Nanobody side chains at a β-sheet surface of a Paenibacillus protein

A β-sheet surface offers a binder few obvious handholds: nonpolar side chains lie among small hydroxyl groups, and a partner must cover the former without leaving buried polar groups unpaired. The target here was a DUF3862 domain-containing protein from Paenibacillus, and the binder was a nanobody. None of these binders was made or assayed, and all structures and binding outcomes were computed.

Target sequence: MESPSGNTGSAEKVEITKEKYDKINNGMTYKEIIKIVGGKGETITETGEEGSDLHGIGVMYRGKGEVGASATFIFVGDKLQAKSQFGLQ

Starting nanobody: QVQLQESGGGLVQAGGSLRLSCAASGRTFLILYMGWFRQAPGKEREFVAAVNWFDGNTYYADSVKGRFTISRDNAKNTVFLQMNSLKPEDTAVYYCAGNLELTGRGKADKVDYWGKGTQVTVSS

Computed backbone of the complex, before any changes:
């Protein structure tokens, strides 16, 4: 049978590469990062009220690279304030 | 925005143990990864160990695997480095590092926050 435009696997398993990570800069919104990476990451922490200037969320993506490679992003007021990565390629 | 303060350094005989601590203060919500680097006289600062602040995954330089253990206490915003079986070549200033970026296991691509360092001296 046909399996035409299958996004099987890779599109639903959003993984970040070093190349994509390097395009992400402080001040970007989570929506902009989703477009760069190709999807949402896992929200790993959240504080404050949604919509407020003090709302903080932390988001993690699994990465391509070494075993356990990952990138993590902190947004405050929907603006990226910190990013870090380990093992991305 | 984040301040890091190391403690626990000192003089110890070869084969001995020390435990380093690094307390974070300020906007600690911004901490994602913490770790340790060290710098011996005349050498470049080199990676020792790191821990992911949220999931606890740990990473070690080959030269310290099996001897050093990194751990964290999120409630106290503190990371620890337990150093066992110390050797004279472990003598260095040890620096706490926050939000490091490390593609390889040698030198950091970037570190957002450094501590001031604590001296560890291992005598034979």
């Amino acid at each position: 049978m046909e399996s035409p435009s299958g996004n099987t696997g890779s599109a639903e398993k959003v993984e970040i590469t070093k190349e994509k990570y390097d395009k992400i800069n402080n001040g970007m919104t989570y929506k902009e990062i989703i477009k760069i990476v190709g999807g949402k990451g896992e929200t790993i922490t959240e504080t404050g009220e949604e919509g407020s200037d003090l709302h903080g969320i932390g988001v993690m993506y699994r990465g391509k690279g070494e075993v356990g490679a990952s990138a993590t992003f902190i947004f405050v007021g929907d603006k990226l304030q910190a990013k870090s990565q380990f093992g991305l390629q | 925005q984040v301040q890091l303060q190391e403690s626990g350094g000192g003089l110890v005989q070869a084969g001995g143990s020390l435990r380093l601590s690094c307390a974070a203060s300020g906007r600690t919500f911004l901490i994602l990864y913490m770790g340790w680097f060290r710098q011996a006289p005349g050498k470049e600062r080199e990676f020792v160990a790191a821990v992911n602040w949220f999931d606890g995954n740990t990473y070690y330089a080959d030269s310290v695997k099996g001897r050093f253990t990194i751990s964290r206490d999120n409630a106290k915003n503190t990371v620890f480095l337990q150093m066992n079986s110390l050797k004279p070549e472990d003598t260095a200033v040890y620096y706490c590092a926050g939000n490091l970026e490390l593609t390889g296991r040698g030198k950091a691509d970037k570190v957002d926050y450094w501590g001031k360092g604590t001296q560890v001296t291992v005598s034979s």

Numbering ran sequentially along each chain, without an antibody scheme. At the start, F29, L30 and L32 in the binder's CDR1 covered the target's strands around I74, and F54 in CDR2 lay against target I44, T45 and T72. CDR3 hydrogen-bonded along target S84 to G87, while binder Y33, F47, Y59 and L102 gathered around target F86. Each variant was built on the best design so far, called the working design.

If tested, Y33P should come out behind the working design, according to the prediction. The CDR1 tyrosine had hydrogen-bonded to target S70 and packed against S84 and F86. With proline, no reliable complex was obtained. Proline lacks a backbone NH and restricts the chain, so it may have distorted the end of the loop.

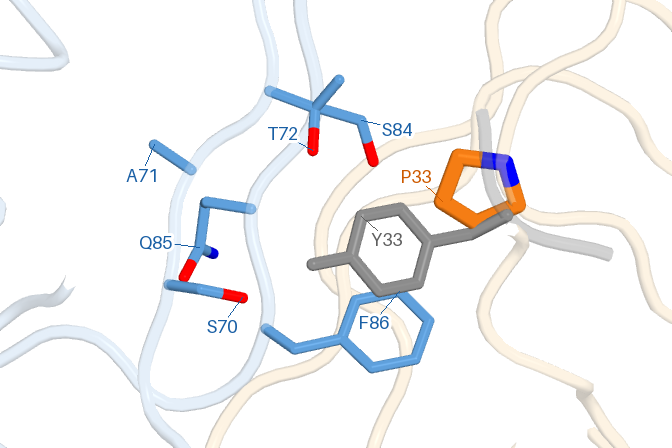
Y33P near target S70, S84 and F86, with the old side chain gray, the new one orange and target residues blue. Each close-up shows one of several predicted models, with close polar atoms joined by dashes; some don't hold up in repeat predictions, and the text doesn't count them.

For the L102S variant, we expected weaker binding than the working design's. This CDR3 leucine had paired its backbone with target Q85 and G87 while its side chain rested on F86. The serine variant found no dependable binding position. Serine can make the same backbone bonds, which suggested that nonpolar cover over F86 helped hold the segment in place.

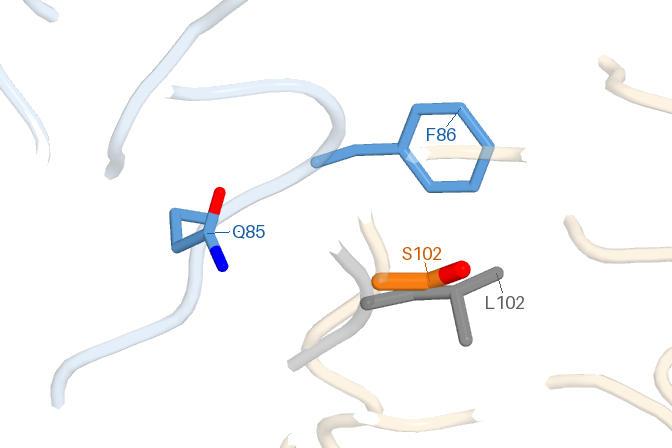
L102S beside target Q85 and F86.

R27K+G104L rendered the binder less potent in the model. R27 in CDR1 had only grazed target V76 and Q81, and G104 in CDR3 had brushed target E66, yet the variant could not be placed with confidence. Such light contacts explained little. Glycine may have allowed a bend that leucine could not adopt, but the two changes were not separated.

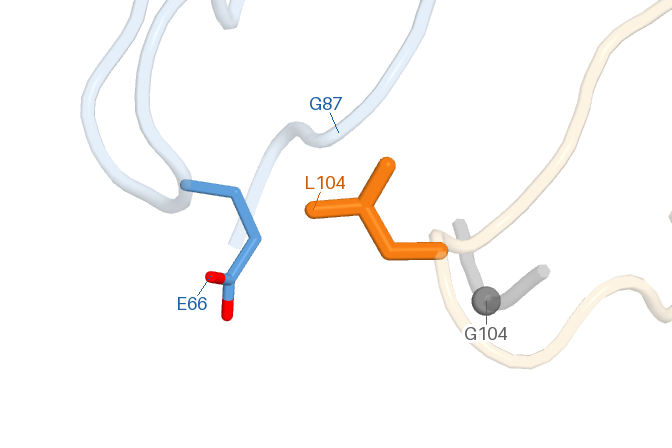
G104L beside target E66 and G87.

Once F29H+L102W was introduced, the binder was predicted to be neither tighter nor weaker. In CDR1, F29 had spread across target T45, T47, G56, I57, I74 and V76, whereas the more polar histidine only skimmed I74. W102 kept the packing on target F86 and the backbone bond to G87, but lost the one to Q85. Binder T103 also lost its bond to target Q85, and binder R105 its salt bridge to target E66. The larger ring might have compensated, though the contacts did not explain the tie. The working design stayed as it was.

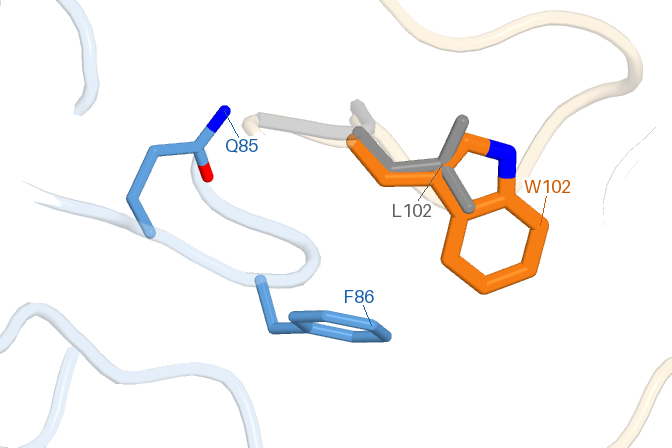
L102W beside target Q85 and F86.

The predicted verdict on N52D+F54L, both in CDR2, was an impaired binder. N52 had sat at the fringe of target M60, S70 and T72, and F54 had covered target I44, T45 and T72. No convincing complex remained. Either a charge beside uncharged residues or the loss of the flat ring could have been responsible.

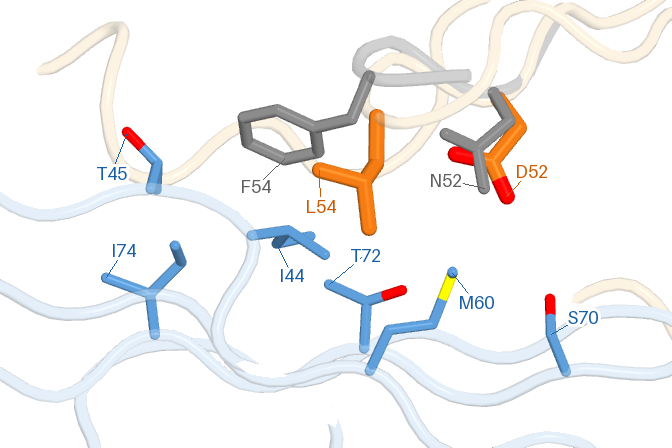
N52D+F54L laid onto the earlier design's pose, near target I44, T45, M60, S70 and T72.

Predicted affinity after Y33L stood above that of the working design. The leucine gave up tyrosine's hydrogen bond to target S70 and its packing on S84 and F86, making only light contact with S84 and Q85. The contacts alone did not account for the gain. Perhaps a smaller side chain let neighboring loops settle without proline's backbone constraint. Y33L was carried forward.

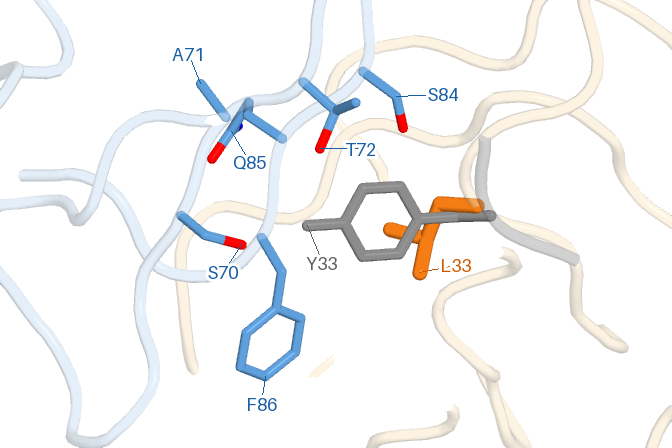
Y33L among target S70, T72, S84, Q85 and F86.

N52D+N99L was predicted to come out far behind the working design if tested. N52 had lain lightly against target S70 and T72, and N99 in CDR3 against target A82, K83 and S84. The variant had no trustworthy docked arrangement. Aspartate at 52 had again accompanied a lost pose, but removing the polar amide at 99 could equally have disturbed CDR3.

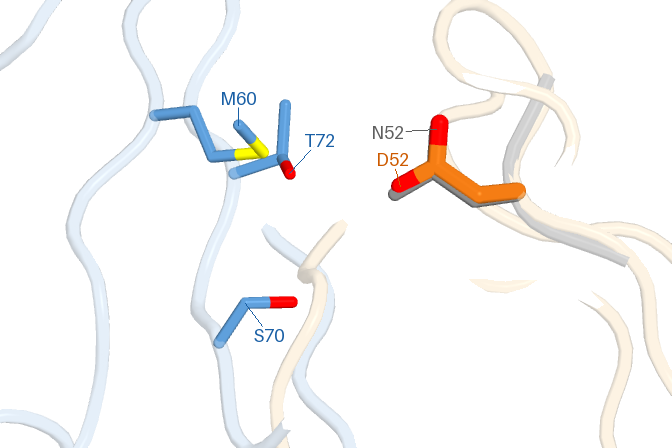
N52D laid onto the earlier design's pose, near target M60, S70 and T72.

For Y59E+L100Y+D109E+D112Y, we expected much weaker binding than the working design's. Y59 in CDR2 had packed on target F86, and the backbone of L100 in CDR3 had bonded to target S84. Farther along CDR3, D109 had been marginally in touch with target K18 and Q85, and D112 with K83. The model no longer settled on a complex. Placing a carboxylate by F86 and removing one near K83 were both plausible costs, though neither was isolated.

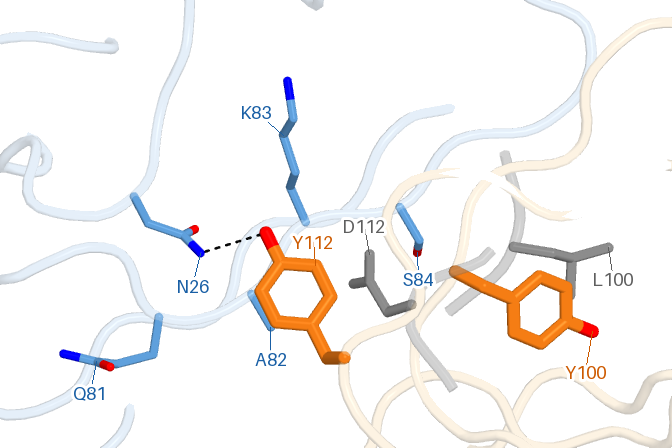
L100Y and D112Y near target Q81, A82, K83 and S84.

D55V+N99T+E101S+D109H rendered the binder far less potent by prediction. E101 in CDR3 had hydrogen-bonded to Y21 on the target's helix and packed against Y21 and Q85. The others had made glancing contacts: D55 in CDR2 with target M60, N99 with A82 to S84, and D109 with K18 and Q85. No credible pose survived. Stripping acidic groups from the side facing target K18 may have mattered, but the blame could not be assigned.

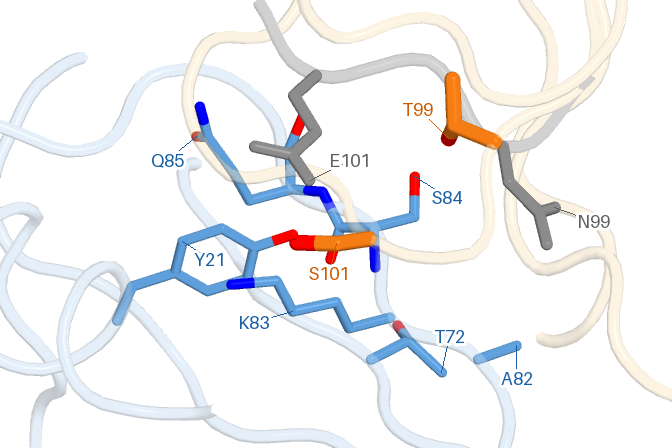
E101S and N99T laid onto the earlier design's pose, near target Y21, K83, S84 and Q85.

Once D109E was introduced alone, modelled binding became neither tighter nor weaker. The longer side chain turned a faint contact with target K18 into a salt bridge. An exposed ion pair often gains little over the same groups solvated by water, which may explain the tie. The change was not kept, and it now looked an unlikely sole cause of the earlier loss with Y59E+L100Y+D109E+D112Y.

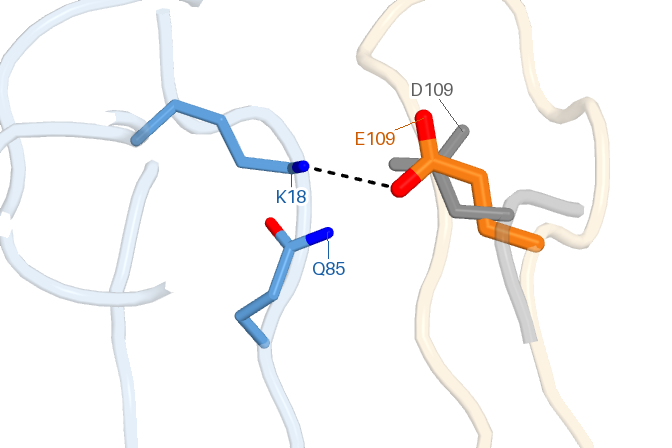
D109E beside target K18 and Q85.

For E101D, the computed verdict was an improved binder. The shorter acid left target Y21 for a salt bridge with K18 and a hydrogen bond to Q85, despite approaching the like charge of D22. Binder F47 gained packing on target F86, binder N99 on target S84, and binder Y59 bonded to the target's G68 backbone. Meanwhile, binder F29 and L30 slipped off target T47 and I74, respectively. The benefit may therefore have come from reseating the binder as well as from the ion pair. E101D joined the working design.

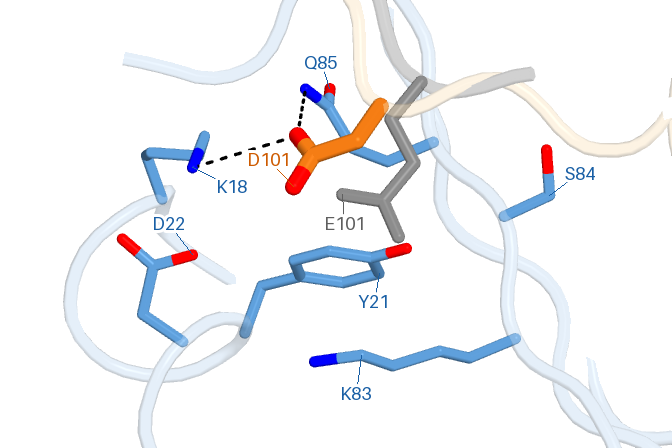
E101D among target K18, Y21, D22 and Q85.

Computed affinity after L30F+D55G stood below that of the working design. In CDR1, F30 extended leucine's contacts with target Q81 and A82 to I74 and V76, while G55 lost the slight touch on target M60. Binder F29 traded target V76 for T47, G56 and I74, and binder F54 left target T72. The added packing brought no net benefit, possibly because the ring displaced its neighbors or the glycine loosened CDR2.

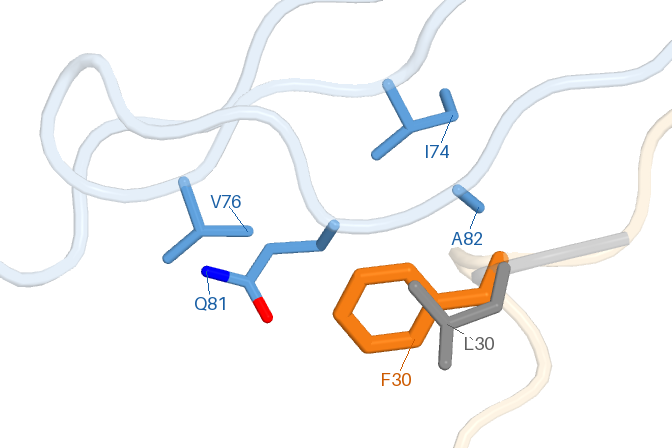
L30F beside target I74, V76, Q81 and A82.

If tested, N52H should come out behind the working design, the model indicated. Histidine replaced asparagine's light contacts with a hydrogen bond to target T72, and binder F29 and L30 gained packing on target I74. However, binder F54 lost target T72, binder F47 lost target F86, and binder Y59 lost its bond to target G68. In this setting, the new bond apparently cost more than it returned.

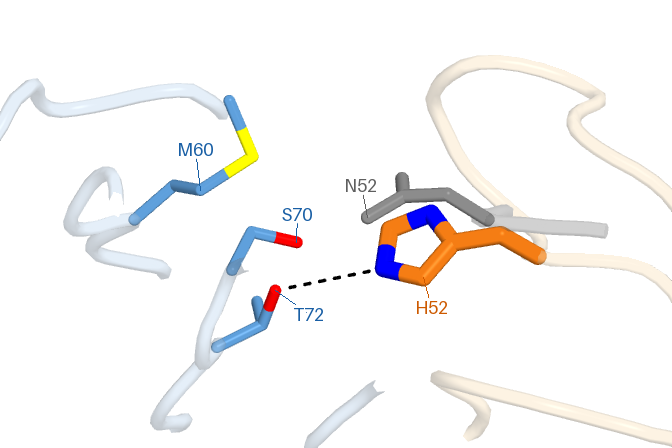
N52H beside target M60, S70 and T72.

For M34T+N52H+F54Y+T103D, we expected much stronger binding than the working design's. Position 34 in CDR1 had no lasting target contact before or after, and H52 now had none either. Y54 kept target I44 and T45 but released T72, while D103 in CDR3, like the threonine before it, stayed peripheral near target Q85 and G87. In CDR1, R27 gained a hydrogen bond to target Q81, and F29 gained packing on T45 and T47. The contacts that binder F47, Y59 and N99 had acquired with E101D disappeared. These shifts did not explain so large a gain, and no single change could claim it. All four were carried forward, including a histidine that had been unfavorable alone.

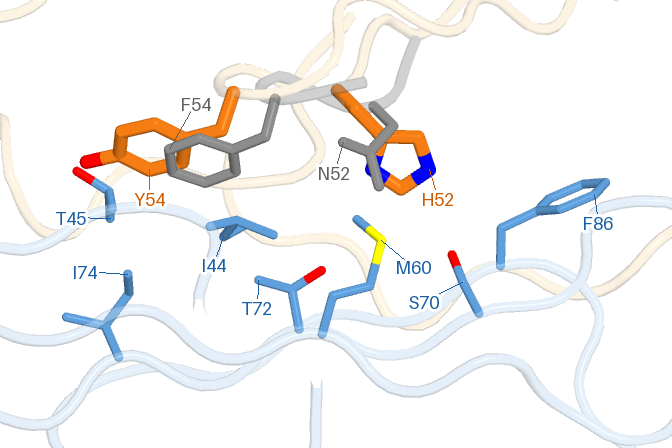
F54Y and N52H near target I44, T45, M60, S70 and T72.

L30F, this time alone, rendered the binder less potent in the prediction. The ring kept target I74 and Q81 and exchanged A82 for V76, while binder R27 lost its hydrogen bond to Q81. The bulkier side chain seemed to shift the local fit of CDR1 without improving it.

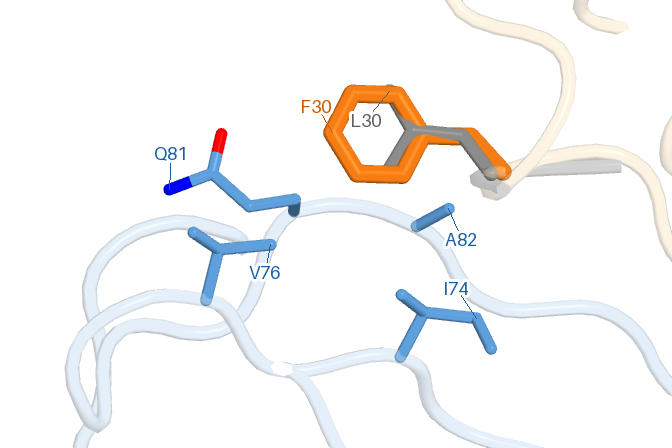
L30F against target I74, V76, Q81 and A82.

Once L30Y was introduced, the binder was modelled as neither tighter nor weaker. Tyrosine made the same exchange of target A82 for V76, and binder R27 again lost its bond, so neither ring size nor that loss alone explained phenylalanine's result. Binder H52 gained packing on target M60, which may have offset a cost, as might a hydroxyl better suited to solvent. Leucine was retained.

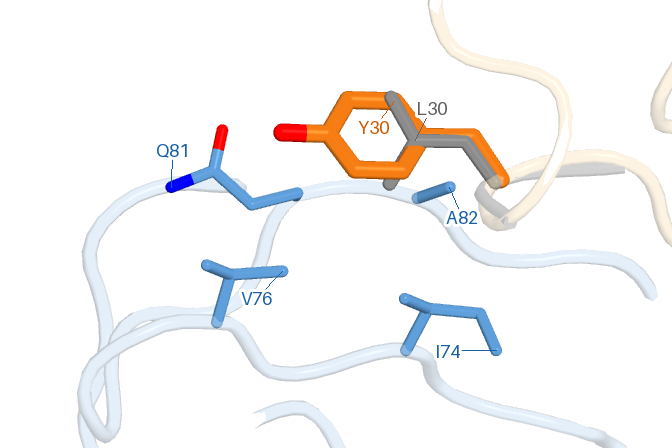
L30Y against target I74, V76, Q81 and A82.

On L32Q, the predicted verdict was an impaired binder. This CDR1 leucine had bridged target T72, I74, A82, K83 and S84, but glutamine held only T72 and I74. Binder L30 lost target I74 and A82, and binder R27 its bond to Q81, although N99 gained packing on target S84. A polar amide was probably a poor fit for this central, sheltered spot.

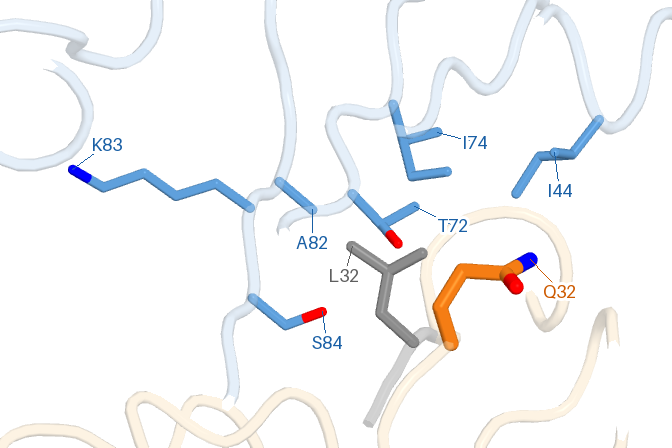
L32Q among target T72, I74, A82, K83 and S84.

Expected affinity after L33Y+H52S+Y54F+D101E stood far below that of the working design. Y33 regained its bond to target S70, but lost the backbone bond to S84 and the packing on F86 that L33 had by then developed. S52, like H52, made no persistent contact, and F54 added target T72 and I74. E101 returned to target Y21, giving up the K18 salt bridge and Q85 hydrogen bond. Binder L100 swapped its backbone pairing with target Q85 for a bond to S84, binder D109 lost a salt bridge it had formed with target K18, and binder R27 let go of target Q81. Reversing two individually favorable changes probably contributed, though their shares were unknown.

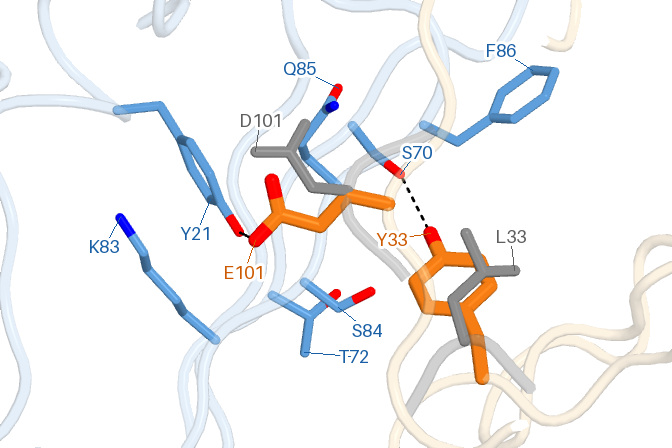
D101E and L33Y near target Y21, S70, S84, Q85 and F86.

L32I+D55T was predicted to come out ahead of the working design if tested. Isoleucine kept leucine's contacts with target T72, I74, A82, K83 and S84. T55 packed on target M60, which aspartate had scarcely reached, and a backbone bond to target S84 passed from binder L33 to L100. An uncharged, methyl-bearing side chain plausibly suited methionine better, but isoleucine's shape could also have helped. Both changes were kept.

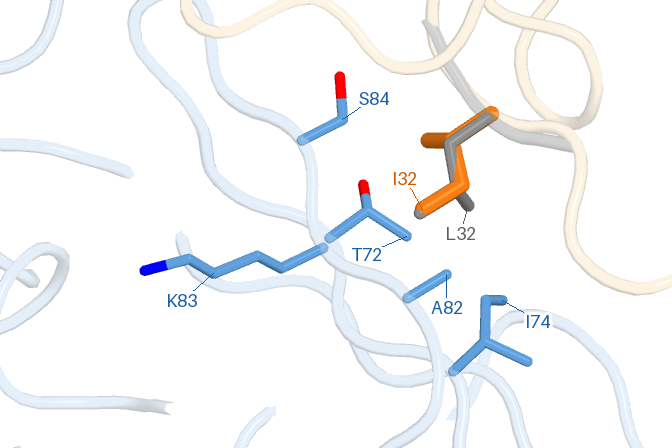
L32I among target T72, I74, A82, K83 and S84.

This variant was the best overall, with a confidently modelled interface and far stronger predicted binding than the start. It carried L32I+Y33L+M34T+N52H+F54Y+D55T+E101D+T103D.

Final nanobody: QVQLQESGGGLVQAGGSLRLSCAASGRTFLIILTGWFRQAPGKEREFVAAVHWYTGNTYYADSVKGRFTISRDNAKNTVFLQMNSLKPEDTAVYYCAGNLDLDGRGKADKVDYWGKGTQVTVSS

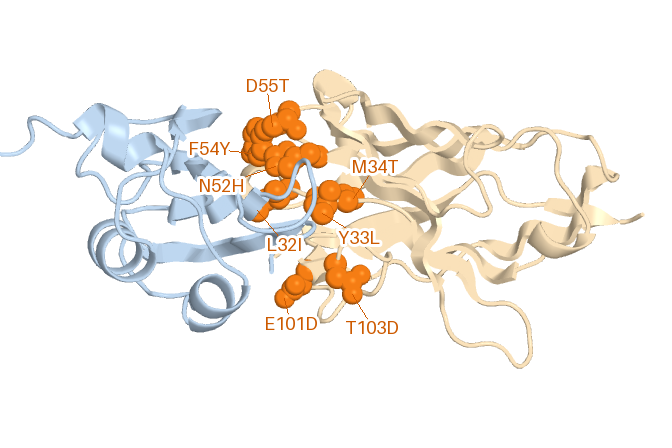
The final complex, with the target pale blue, the binder pale orange and side chains that differ from the start as orange spheres.

Taken together, the predictions favored nonpolar CDR1 side chains over the target's sheet around I74: isoleucine or leucine at binder position 32, and leucine at 30, where tyrosine was tolerated. F29 covered a broad patch, though its necessity was not established. Leucine was preferred at 33. In CDR3, the favored arrangement was backbone bonding from 100 and 102 to target S84, Q85 and G87, a large hydrophobic side chain at 102 over F86, and aspartate at 101 facing K18. In CDR2, the best design set Y54 against target I44 and T45, T55 against M60, and H52 in a hydrogen bond with T72, but these were supported only in combination.

The predictions disfavored proline at 33, serine at 102, glutamine at 32 and phenylalanine at 30. Aspartate at 52 and the removal of acids near target K18 were also suspect, though never tried alone. An added hydrogen bond or salt bridge did not by itself ensure a predicted gain, so each change was best judged together with its effect on the neighboring loops.